Biochemist: The target is Repressor, possibly one domain of it, and the binder is a nanobody. Residues are numbered sequentially along each chain shown.
Target: MEPNILKAKIIQNGFNTRNFVKLLSESGASMNTATFYRKLNGTSEFTQTEISVIAKVLDLNPTDIMDIFFTANVS
Starting binder: EVQLVESGGGLVQAGGSLRLSCVASGIIVSSTPMAWYRQPPGNERDWVATIGLINTIYADSVKGRFTVSRDNAKNTLYLQMNSLEPEDTATYYCWDMNNDIWGQGTLVTVSS

Predicted starting complex, target first:
């Protein structure tokens, strides 16, 4: 996945990581900040439910979803 | 101290309209990301809309019927609700995401 694109979308909507994680948790994708960073860094993967909630609350189009979550990344 | 006070709730017939207000103190609404949530009786809190600094994003169930706006002179966030349905019956809350502050809620009852 592409963590920098996701971070950019979060910032564009006026969030920081902490309040975004609270938004996810209040919207059906419960997680804490540590879990969010592990998934962002690729240590674990976002579930289908989590991707769906993220896409909903950020109003991501299908291209954004593909670019963020389904693109191979080399760090 | 941050305070949020919702008002404007009440009883309305299906198909009707209602405008909710969230008056803020201790923050500046125009520079604070905020959200509207609702809690139907006996159910969990549901996301309604997120009001960012640039965008407003709506839940699919309310898109096209609900509109968020700000009045910066009054430091107030509004939720205009049109074409109300009985499923919209809930206590509506505004939320300051940065400070994790919720209002007390205002009850909306939509009769069939």
């Amino acid at each position: 996945m592409e963590p920098n694109i996701l971070k950019a979308k979060i910032i564009q909507n006026g969030f920081n990581t902490r309040n975004f994680v609270k938004l996810l948790s209040e919207s059906g994708a419960s997680m804490n900040t540590a879990t969010f960073y592990r998934k962002l860094n690729g240590t674990s993967e976002f579930t289908q439910t989590e991707i769906s909630v993220i896409a909903k609350v950020l109003d991501l189009n299908p291209t954004d979803i593909m670019d963020i979550f389904f693109t191979a990344n080399v760090s | 101290e941050v305070q949020l006070v919702e008002s404007g709730g009440g009883l309305v017939q299906a198909g009707g309209s209602l405008r909710l207000s969230c008056v803020a103190s201790g923050i500046i609404v125009s520079s604070t990301p905020m959200a509207w949530y609702r809690q139907p009786p006996g159910n969990e809190r549901d996301w309604v809309a997120t009001i960012g600094l640039i965008n407003t994003i709506y839940a699919d169930s309310v898109k096209g019927r609900f509109t968020v706006s700000r009045d910066n002179a009054k430091n107030t966030l509004y939720l205009q609700m049109n074409s109300l349905e009985p499923e919209d019956t809930a206590t509506y809350y505004c939320w300051d995401m940065n400070n994790d502050i919720w209002g007390q809620g205002t009850l909306v009852t939509v009769s069939s």
The structures here are computed, and so is each verdict on tighter or looser binding; no measurement has confirmed any of them. The first change is W95Y, in CDR3. W95 lies against the target's K22, L23 and E26. Does the variant bind more tightly or more loosely than the parent sequence?

Structural biologist: More tightly, by prediction, so Y95 joins the parent sequence. Y95 itself only comes near the target's R18, but the whole binder settles differently. Framework Y37 now hydrogen-bonds to E26 instead of S27, and framework W47 moves from K56 and V57 to L23 and E26. Perhaps the smaller ring lets the binder sit in this new position.

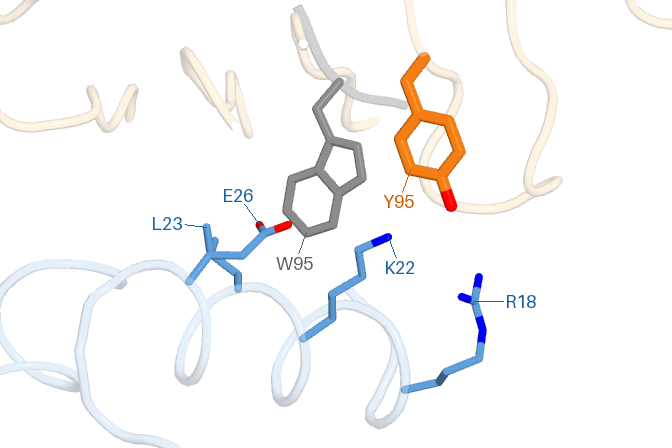
Close-up of W95Y, with the old side chain in gray, the new one in orange and the target's R18, K22, L23 and E26 in blue. In every panel, a dashed line is a polar contact in that particular model; some don't hold up in repeat predictions, and the text doesn't count them.

Biochemist: Next, I54L in CDR2 together with N99S in CDR3. I54 rests on the target's Q12, while N99 has no lasting contact. Statement: this pair would impair recognition of the target. True?

Structural biologist: Not true; recognition is predicted to hold steady, and the parent sequence stays as it was. L54 still rests on Q12, and S99 touches nothing lasting. Leucine and isoleucine are similar in size and equally greasy, which probably explains the small effect.

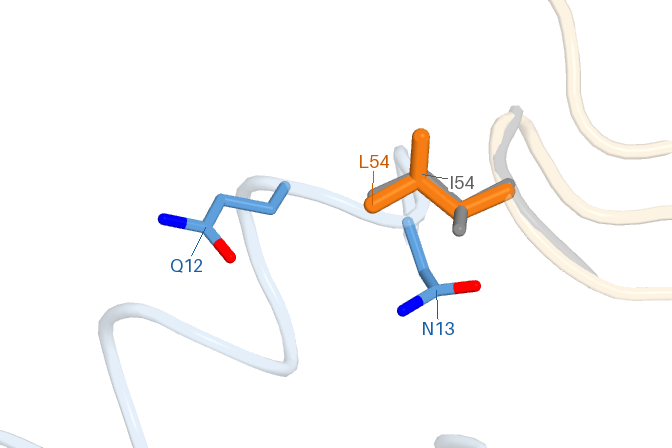
Close-up of I54L, with the target's Q12 and N13.

Biochemist: P33V, in CDR1. P33 covers the target's G14 and F15. Is this variant an improvement over the parent sequence?

Structural biologist: No, it's predicted to be on par, so P33 stays. V33 covers the same two residues. Nearby, T50 and M97 both lose F15, while M97 gains K22. Valine is another compact, greasy side chain, so it can plausibly stand in for proline.

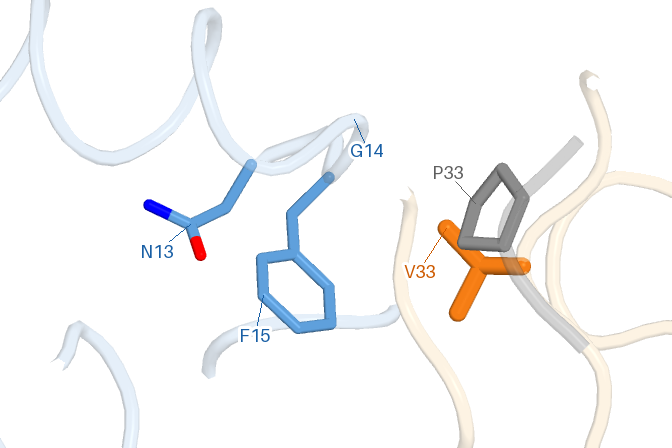
Close-up of P33V, with the target's N13, G14 and F15.

Biochemist: Now M97Y, in CDR3. The M97 side chain sits against the target's F15 and N19, and its backbone hydrogen-bonds to R18. Tighter or looser?

Structural biologist: Looser, the model predicts, and M97 is kept. Y97 still meets F15 and N19 and adds K22, its backbone bond moves to N19, and Y95 now leans on K22 as well. N55 loses its contact with D59. On contacts alone this looks like a fair trade, so they don't explain the drop.

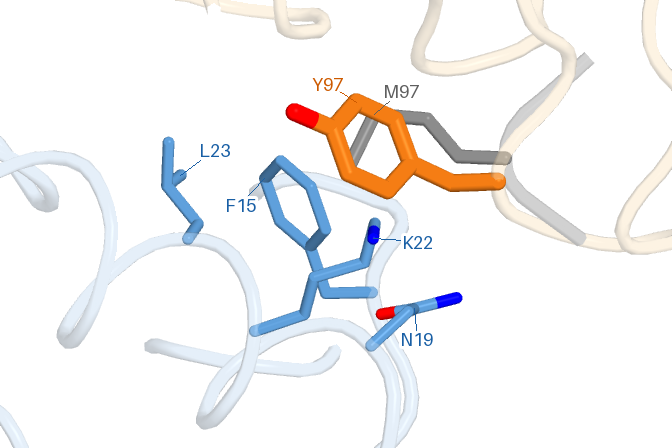
Close-up of M97Y, with the target's F15, N19, K22 and L23.

Biochemist: The same position with a small side chain: M97S. The parent sequence still has M97 on F15 and N19. Statement: M97S would impair recognition. True?

Structural biologist: True; recognition is predicted to be badly impaired, and the change is dropped. The model can't place this variant reliably on the target, so there are no new contacts to read. Serine is small and polar, so a likely cost is the greasy contact methionine makes with F15.

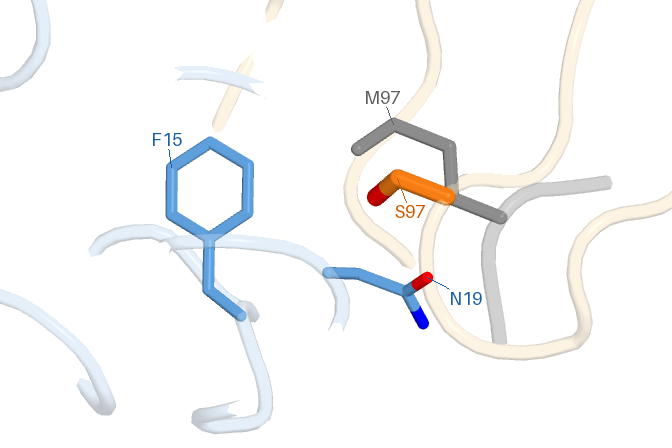
Close-up of M97S, with the target's F15 and N19.

Biochemist: I54L again, this time with I57V, also in CDR2. I54 touches the target's Q12, and the binder's I57 meets the target's own V57. Is the pair an improvement?

Structural biologist: Yes, a predicted improvement, and both changes are carried forward. L54 now reaches N13 as well as Q12, and the binder's V57 keeps its contact with the target's V57. I54L made no clear difference beside N99S, so I57V may matter here, but nothing separates the two. Valine is at least still greasy enough to suit a valine partner.

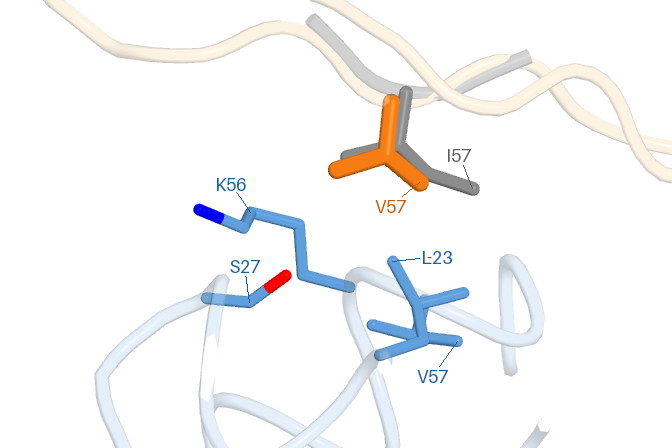
Close-up of I57V, with the target's L23, S27, K56 and V57.

Biochemist: Three at once: P33V, M97S and D100E. P33 covers G14 and F15. M97 touches F15 and N19, with backbone hydrogen bonds to R18 and N19. D100, in CDR3, only comes near R18. Tighter or looser than the parent sequence?

Structural biologist: Much looser, according to the prediction, and all three are dropped. Again the binder has no dependable placement. M97S alone had a similar result, so it is a suspect, but this trio doesn't isolate it.

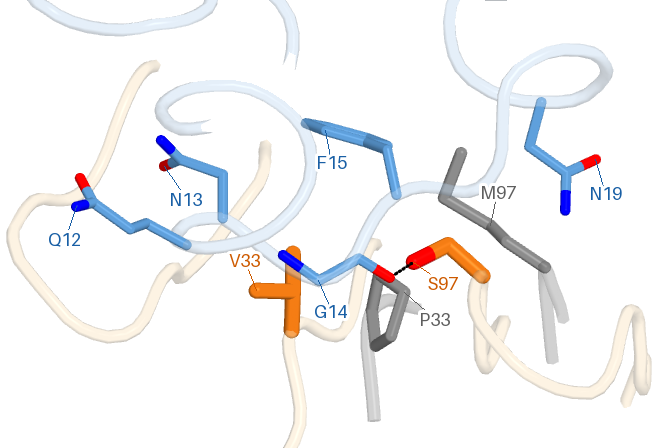
Close-up of M97S and P33V, with the target's Q12, N13, G14, F15 and N19.

Biochemist: Another trio: G52A in CDR2, with N98T and D100E in CDR3. G52 lies near the target's N13 and F15, N98 hydrogen-bonds to N19, and D100 is close to R18. Statement: these changes would impair recognition. True?

Structural biologist: Not true; recognition is predicted to improve, and all three are carried forward. A52 now makes firm contact with N13 and F15, and E100 forms a salt bridge with R18. On the other side of the ledger, T98 loses the hydrogen bond to N19, and M97's backbone loses R18. Glutamate is longer than aspartate, which may help its negative charge reach R18, though no single change can claim the gain.

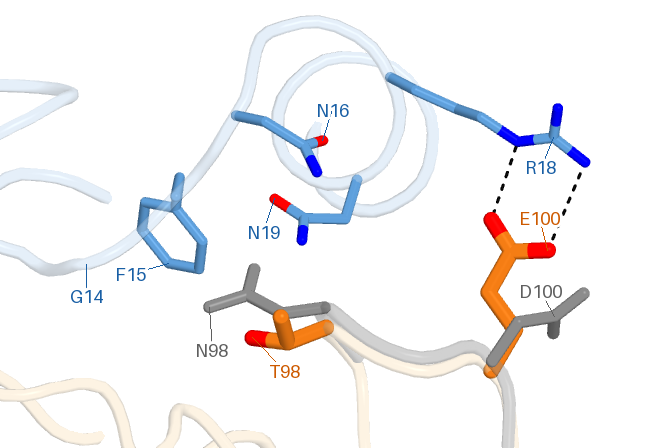
Close-up of N98T and D100E, with the target's G14, F15, N16, R18 and N19.

Biochemist: P33M with L53D. P33 is on G14 and F15. L53, in CDR2, lies against N13 and G14 and shares a backbone-to-backbone hydrogen bond with N13. Is this variant an improvement?

Structural biologist: No, it's predicted to be a large step backward, and the parent sequence is unchanged. The model finds no settled placement. L53D puts a negative charge where a greasy side chain was, a likely problem, but P33M changed at the same time.

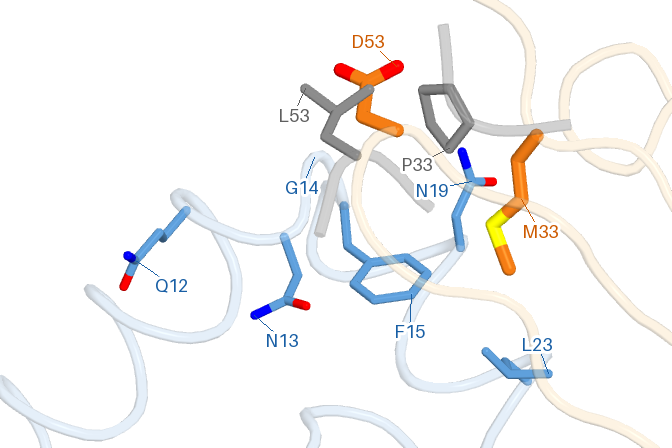
Close-up of P33M and L53D, with the target's Q12, N13, G14, F15, N19 and L23.

Biochemist: P33L with N55A. P33 still covers G14 and F15. N55, in CDR2, does several jobs: its side chain hydrogen-bonds to the backbone of the target's K56 and V57 and touches D59, while its own backbone bonds to N13. Tighter or looser?

Structural biologist: Much looser, by prediction, so neither change is kept. L33 touches F15 but not G14. A55 keeps only the backbone bond to N13. W47 also loses E26, T50 loses F15 and M97 loses N19. Alanine has no polar group to replace asparagine's side-chain bonds, which probably hurts, though L33 may share the blame.

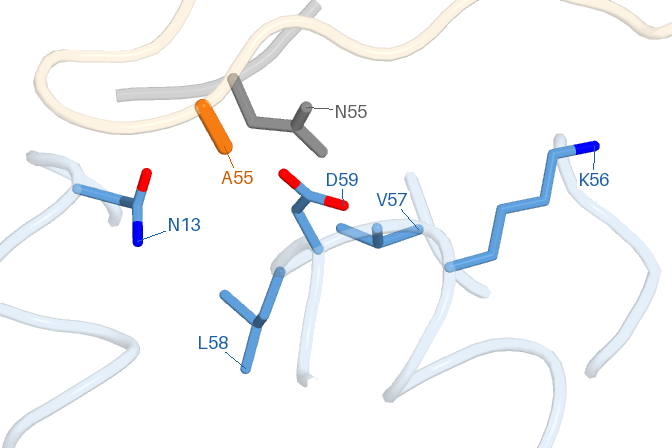
Close-up of N55A, with the target's N13, K56, V57, L58 and D59.

Biochemist: Three changes in CDR2: A52T, L54N and N55Y. A52 touches N13 and F15. L54 rests on Q12, with a backbone bond to N13. N55 holds the backbone of K56 and V57, as before. Statement: the trio would impair recognition. True?

Structural biologist: True; the predicted loss is large, and the trio is dropped. The binder shifts on the target. T52 keeps only F15, N54 turns to D59, and Y55 lies on L23, K56 and V57 with a hydrogen bond to S27. Y37 trades E26 for K22, while W47 and T50 both hydrogen-bond to E26 but lose L23 and F15 respectively. New contacts are plentiful, so their number doesn't explain the result; the shift may have cost a better overall fit.

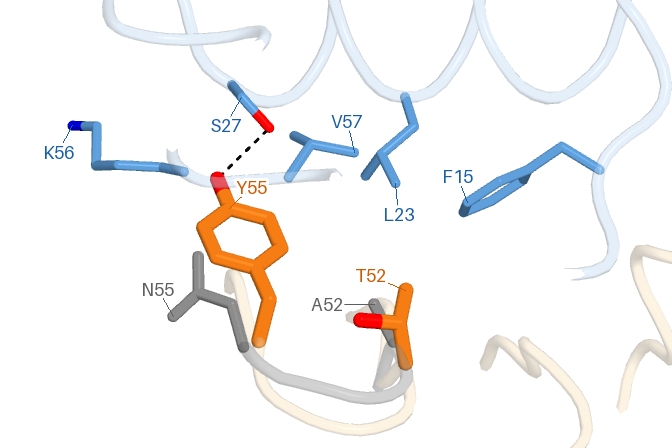
Close-up of N55Y and A52T, the old binder laid onto the new pose, with the target's F15, L23, S27, K56 and V57.

Biochemist: P33G with L53M. P33 is on G14 and F15, and L53 on N13 and G14 with its backbone bond to N13. Is the pair an improvement?

Structural biologist: No, a large step backward is predicted, and both residues stay as they were. No reliable placement emerges. Glycine has no side chain to cover G14 and F15, which may contribute, but L53M is not tested separately.

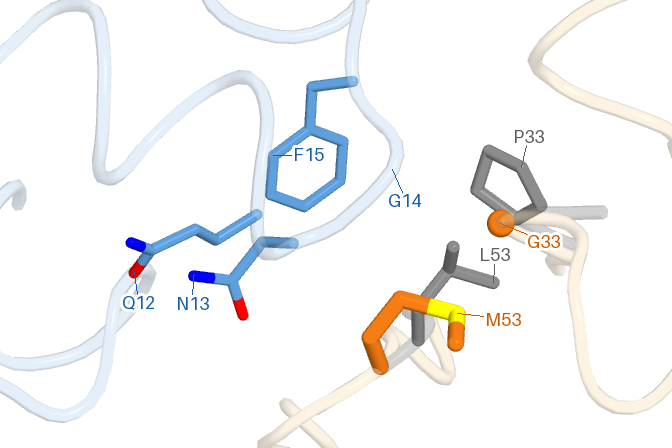
Close-up of L53M and P33G, with the target's Q12, N13, G14 and F15.

Biochemist: P33V and M97S together, now that the parent sequence has A52, T98 and E100. P33 covers G14 and F15; M97 touches F15 and N19, and its backbone bonds to N19. Tighter or looser?

Structural biologist: Tighter, the model predicts, and both changes are carried forward. V33 covers G14 and F15, while S97 keeps only the backbone bond to N19. T50 loses F15, and the backbones of L54 and N55 lose N13, so the contacts don't explain the gain. The comparison is still useful: the earlier failed trio had V33, S97 and E100 but lacked A52 and T98. One or both of those probably make S97 tolerable.

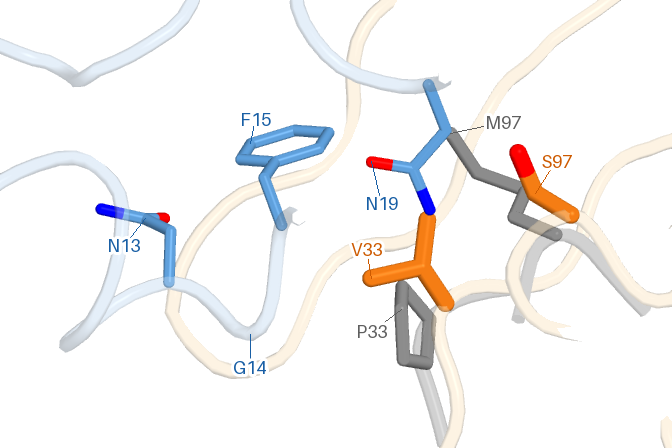
Close-up of P33V and M97S, with the target's N13, G14, F15 and N19.

Biochemist: V33M with L53F. V33 covers G14 and F15, and L53 has N13 and G14 plus the backbone bond to N13. Statement: this pair would impair recognition. True?

Structural biologist: True; recognition is predicted to be greatly impaired, and V33 and L53 stay. M33 meets F15 and N19 but leaves G14. F53 still lies on N13 and G14, yet its backbone bond is gone. Y95 gains a hydrogen bond to K22, but A52 loses N13, L54 loses Q12, and N55 loses the backbone of K56. Both new side chains are bulkier than valine and leucine, and may crowd this area.

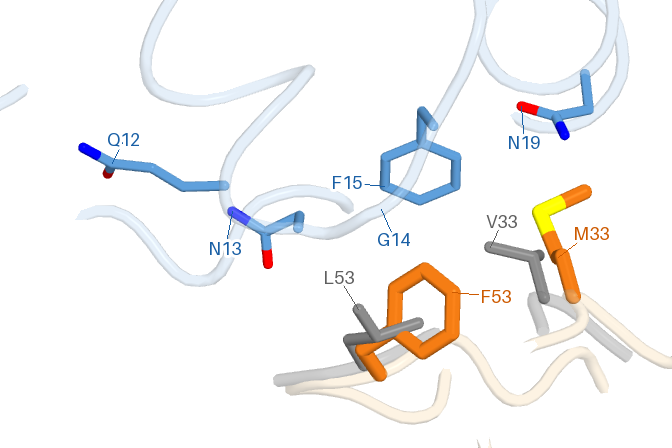
Close-up of L53F and V33M, with the target's Q12, N13, G14, F15 and N19.

Biochemist: N55L on its own. The N55 side chain bonds to the backbone of K56 and V57 and touches D59. Is it an improvement?

Structural biologist: No, it's a predicted step backward, and N55 stays. L55 turns to N13 and L58 of the target, and L54's backbone picks up a bond to N13. Leucine can't make asparagine's side-chain hydrogen bonds, which is the likely reason, and here no other change confuses the picture.

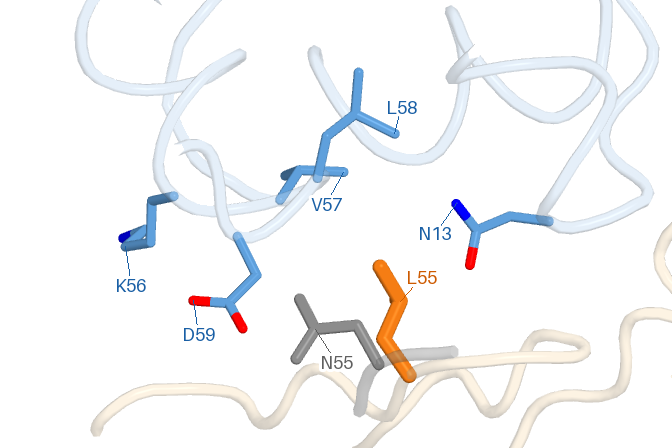
Close-up of N55L, with the target's N13, K56, V57, L58 and D59.

Biochemist: Y95F. Y95 now lies against the target's K22. Tighter or looser?

Structural biologist: Neither; it's predicted to bind about as well, and Y95 stays. F95 remains near K22, though with a weaker contact. The two side chains differ only by a hydroxyl, so that group probably contributes little.

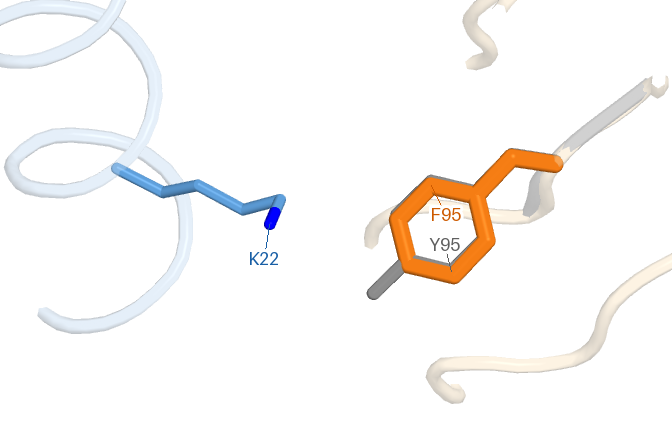
Close-up of Y95F, with the target's K22.

Biochemist: L54R with Y95K. L54 rests on Q12, and Y95 on K22. Statement: the pair would impair recognition. True?

Structural biologist: True; a large loss is predicted, and both are dropped. The model gives no trustworthy placement. K95 would bring a positive charge towards the target's positive K22, a plausible source of repulsion, but L54R can't be ruled out.

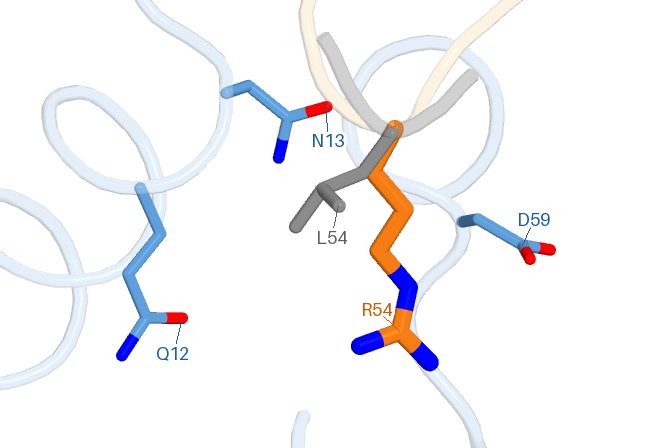
Close-up of L54R, the variant laid onto the earlier design's pose, with the target's Q12, N13 and D59.

Biochemist: Y58E, in CDR2. Y58 lies at the margin, just within reach of the target's K56. Is this variant an improvement?

Structural biologist: No, it's predicted to be a step backward, so Y58 stays. E58 has no lasting contact, even though its charge is opposite to that of K56. With so little contact before or after, the reason is unclear.

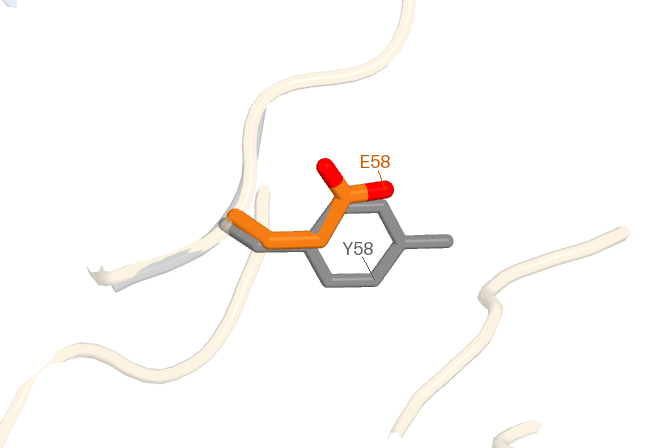
Close-up of Y58E, with no target residue close enough to be drawn.

Biochemist: V57T, T98E and E100G. The binder's V57 meets the target's V57, T98 is loosely near G14, N16 and N19, and E100 has its salt bridge with R18. Tighter or looser?

Structural biologist: Much looser, by prediction, and the parent sequence stands. The variant has no dependable placement. E100G removes the charge that pairs with R18, a likely cost, but the three changes aren't separated.

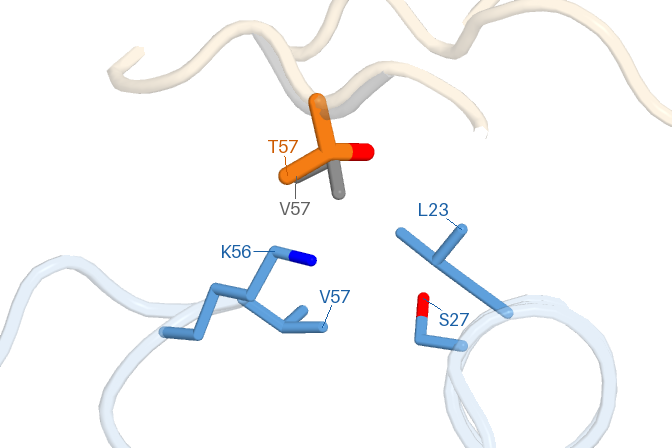
Close-up of V57T, the variant laid onto the earlier design's pose, with the target's L23, S27, K56 and V57.

Biochemist: Which sequence is the overall best?

Structural biologist: The one with P33V, G52A, I54L, I57V, W95Y, M97S, N98T and D100E, predicted to bind far more tightly than the starting binder.
Final binder: EVQLVESGGGLVQAGGSLRLSCVASGIIVSSTVMAWYRQPPGNERDWVATIALLNTVYADSVKGRFTVSRDNAKNTLYLQMNSLEPEDTATYYCYDSTNEIWGQGTLVTVSS

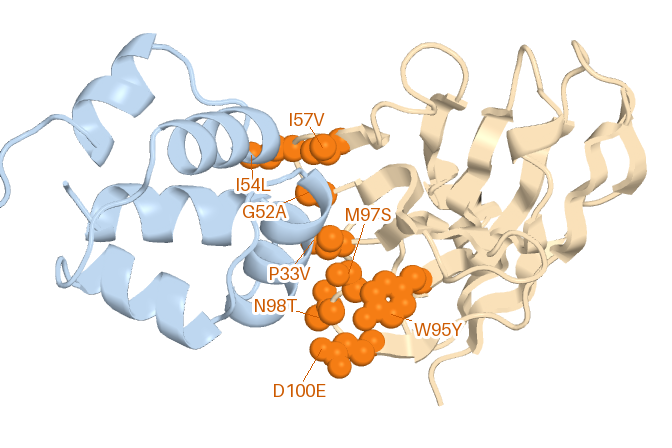
The whole final complex, target in pale blue and binder in pale orange, with the side chains that differ from the start as orange spheres.

Biochemist: So what does this target want from a binder?

Structural biologist: The predictions favor these choices:

At 55, keep asparagine, whose side chain holds the backbone of K56 and V57. Leucine alone is worse, and alanine and tyrosine fail in company.

At 53, keep leucine against N13 and G14. Aspartate, methionine and phenylalanine all fail, though always beside a change at 33.

At 33, use a compact, greasy residue over G14 and F15. Proline and valine are on par in the one direct comparison; glycine, leucine and methionine appear only in failed pairs.

At 95, use tyrosine or phenylalanine near K22, and be wary of lysine. At 100, an acid suits R18, with glutamate the likely choice.

In the rest of CDR2, alanine at 52, leucine at 54 and valine at 57 belong to the best design, but each arrived in a group. Keep Y58 too.

Position 97 depends on its surroundings: serine fails in one background and is accepted in another. Y37 and W47, which meet E26, were never varied, so their importance is only inferred. K63 sits near the target's K56 with the same charge, a possible weakness that remains untested.

Above all, avoid giving up N55's bonds, and don't judge a variant by how many contacts it gains.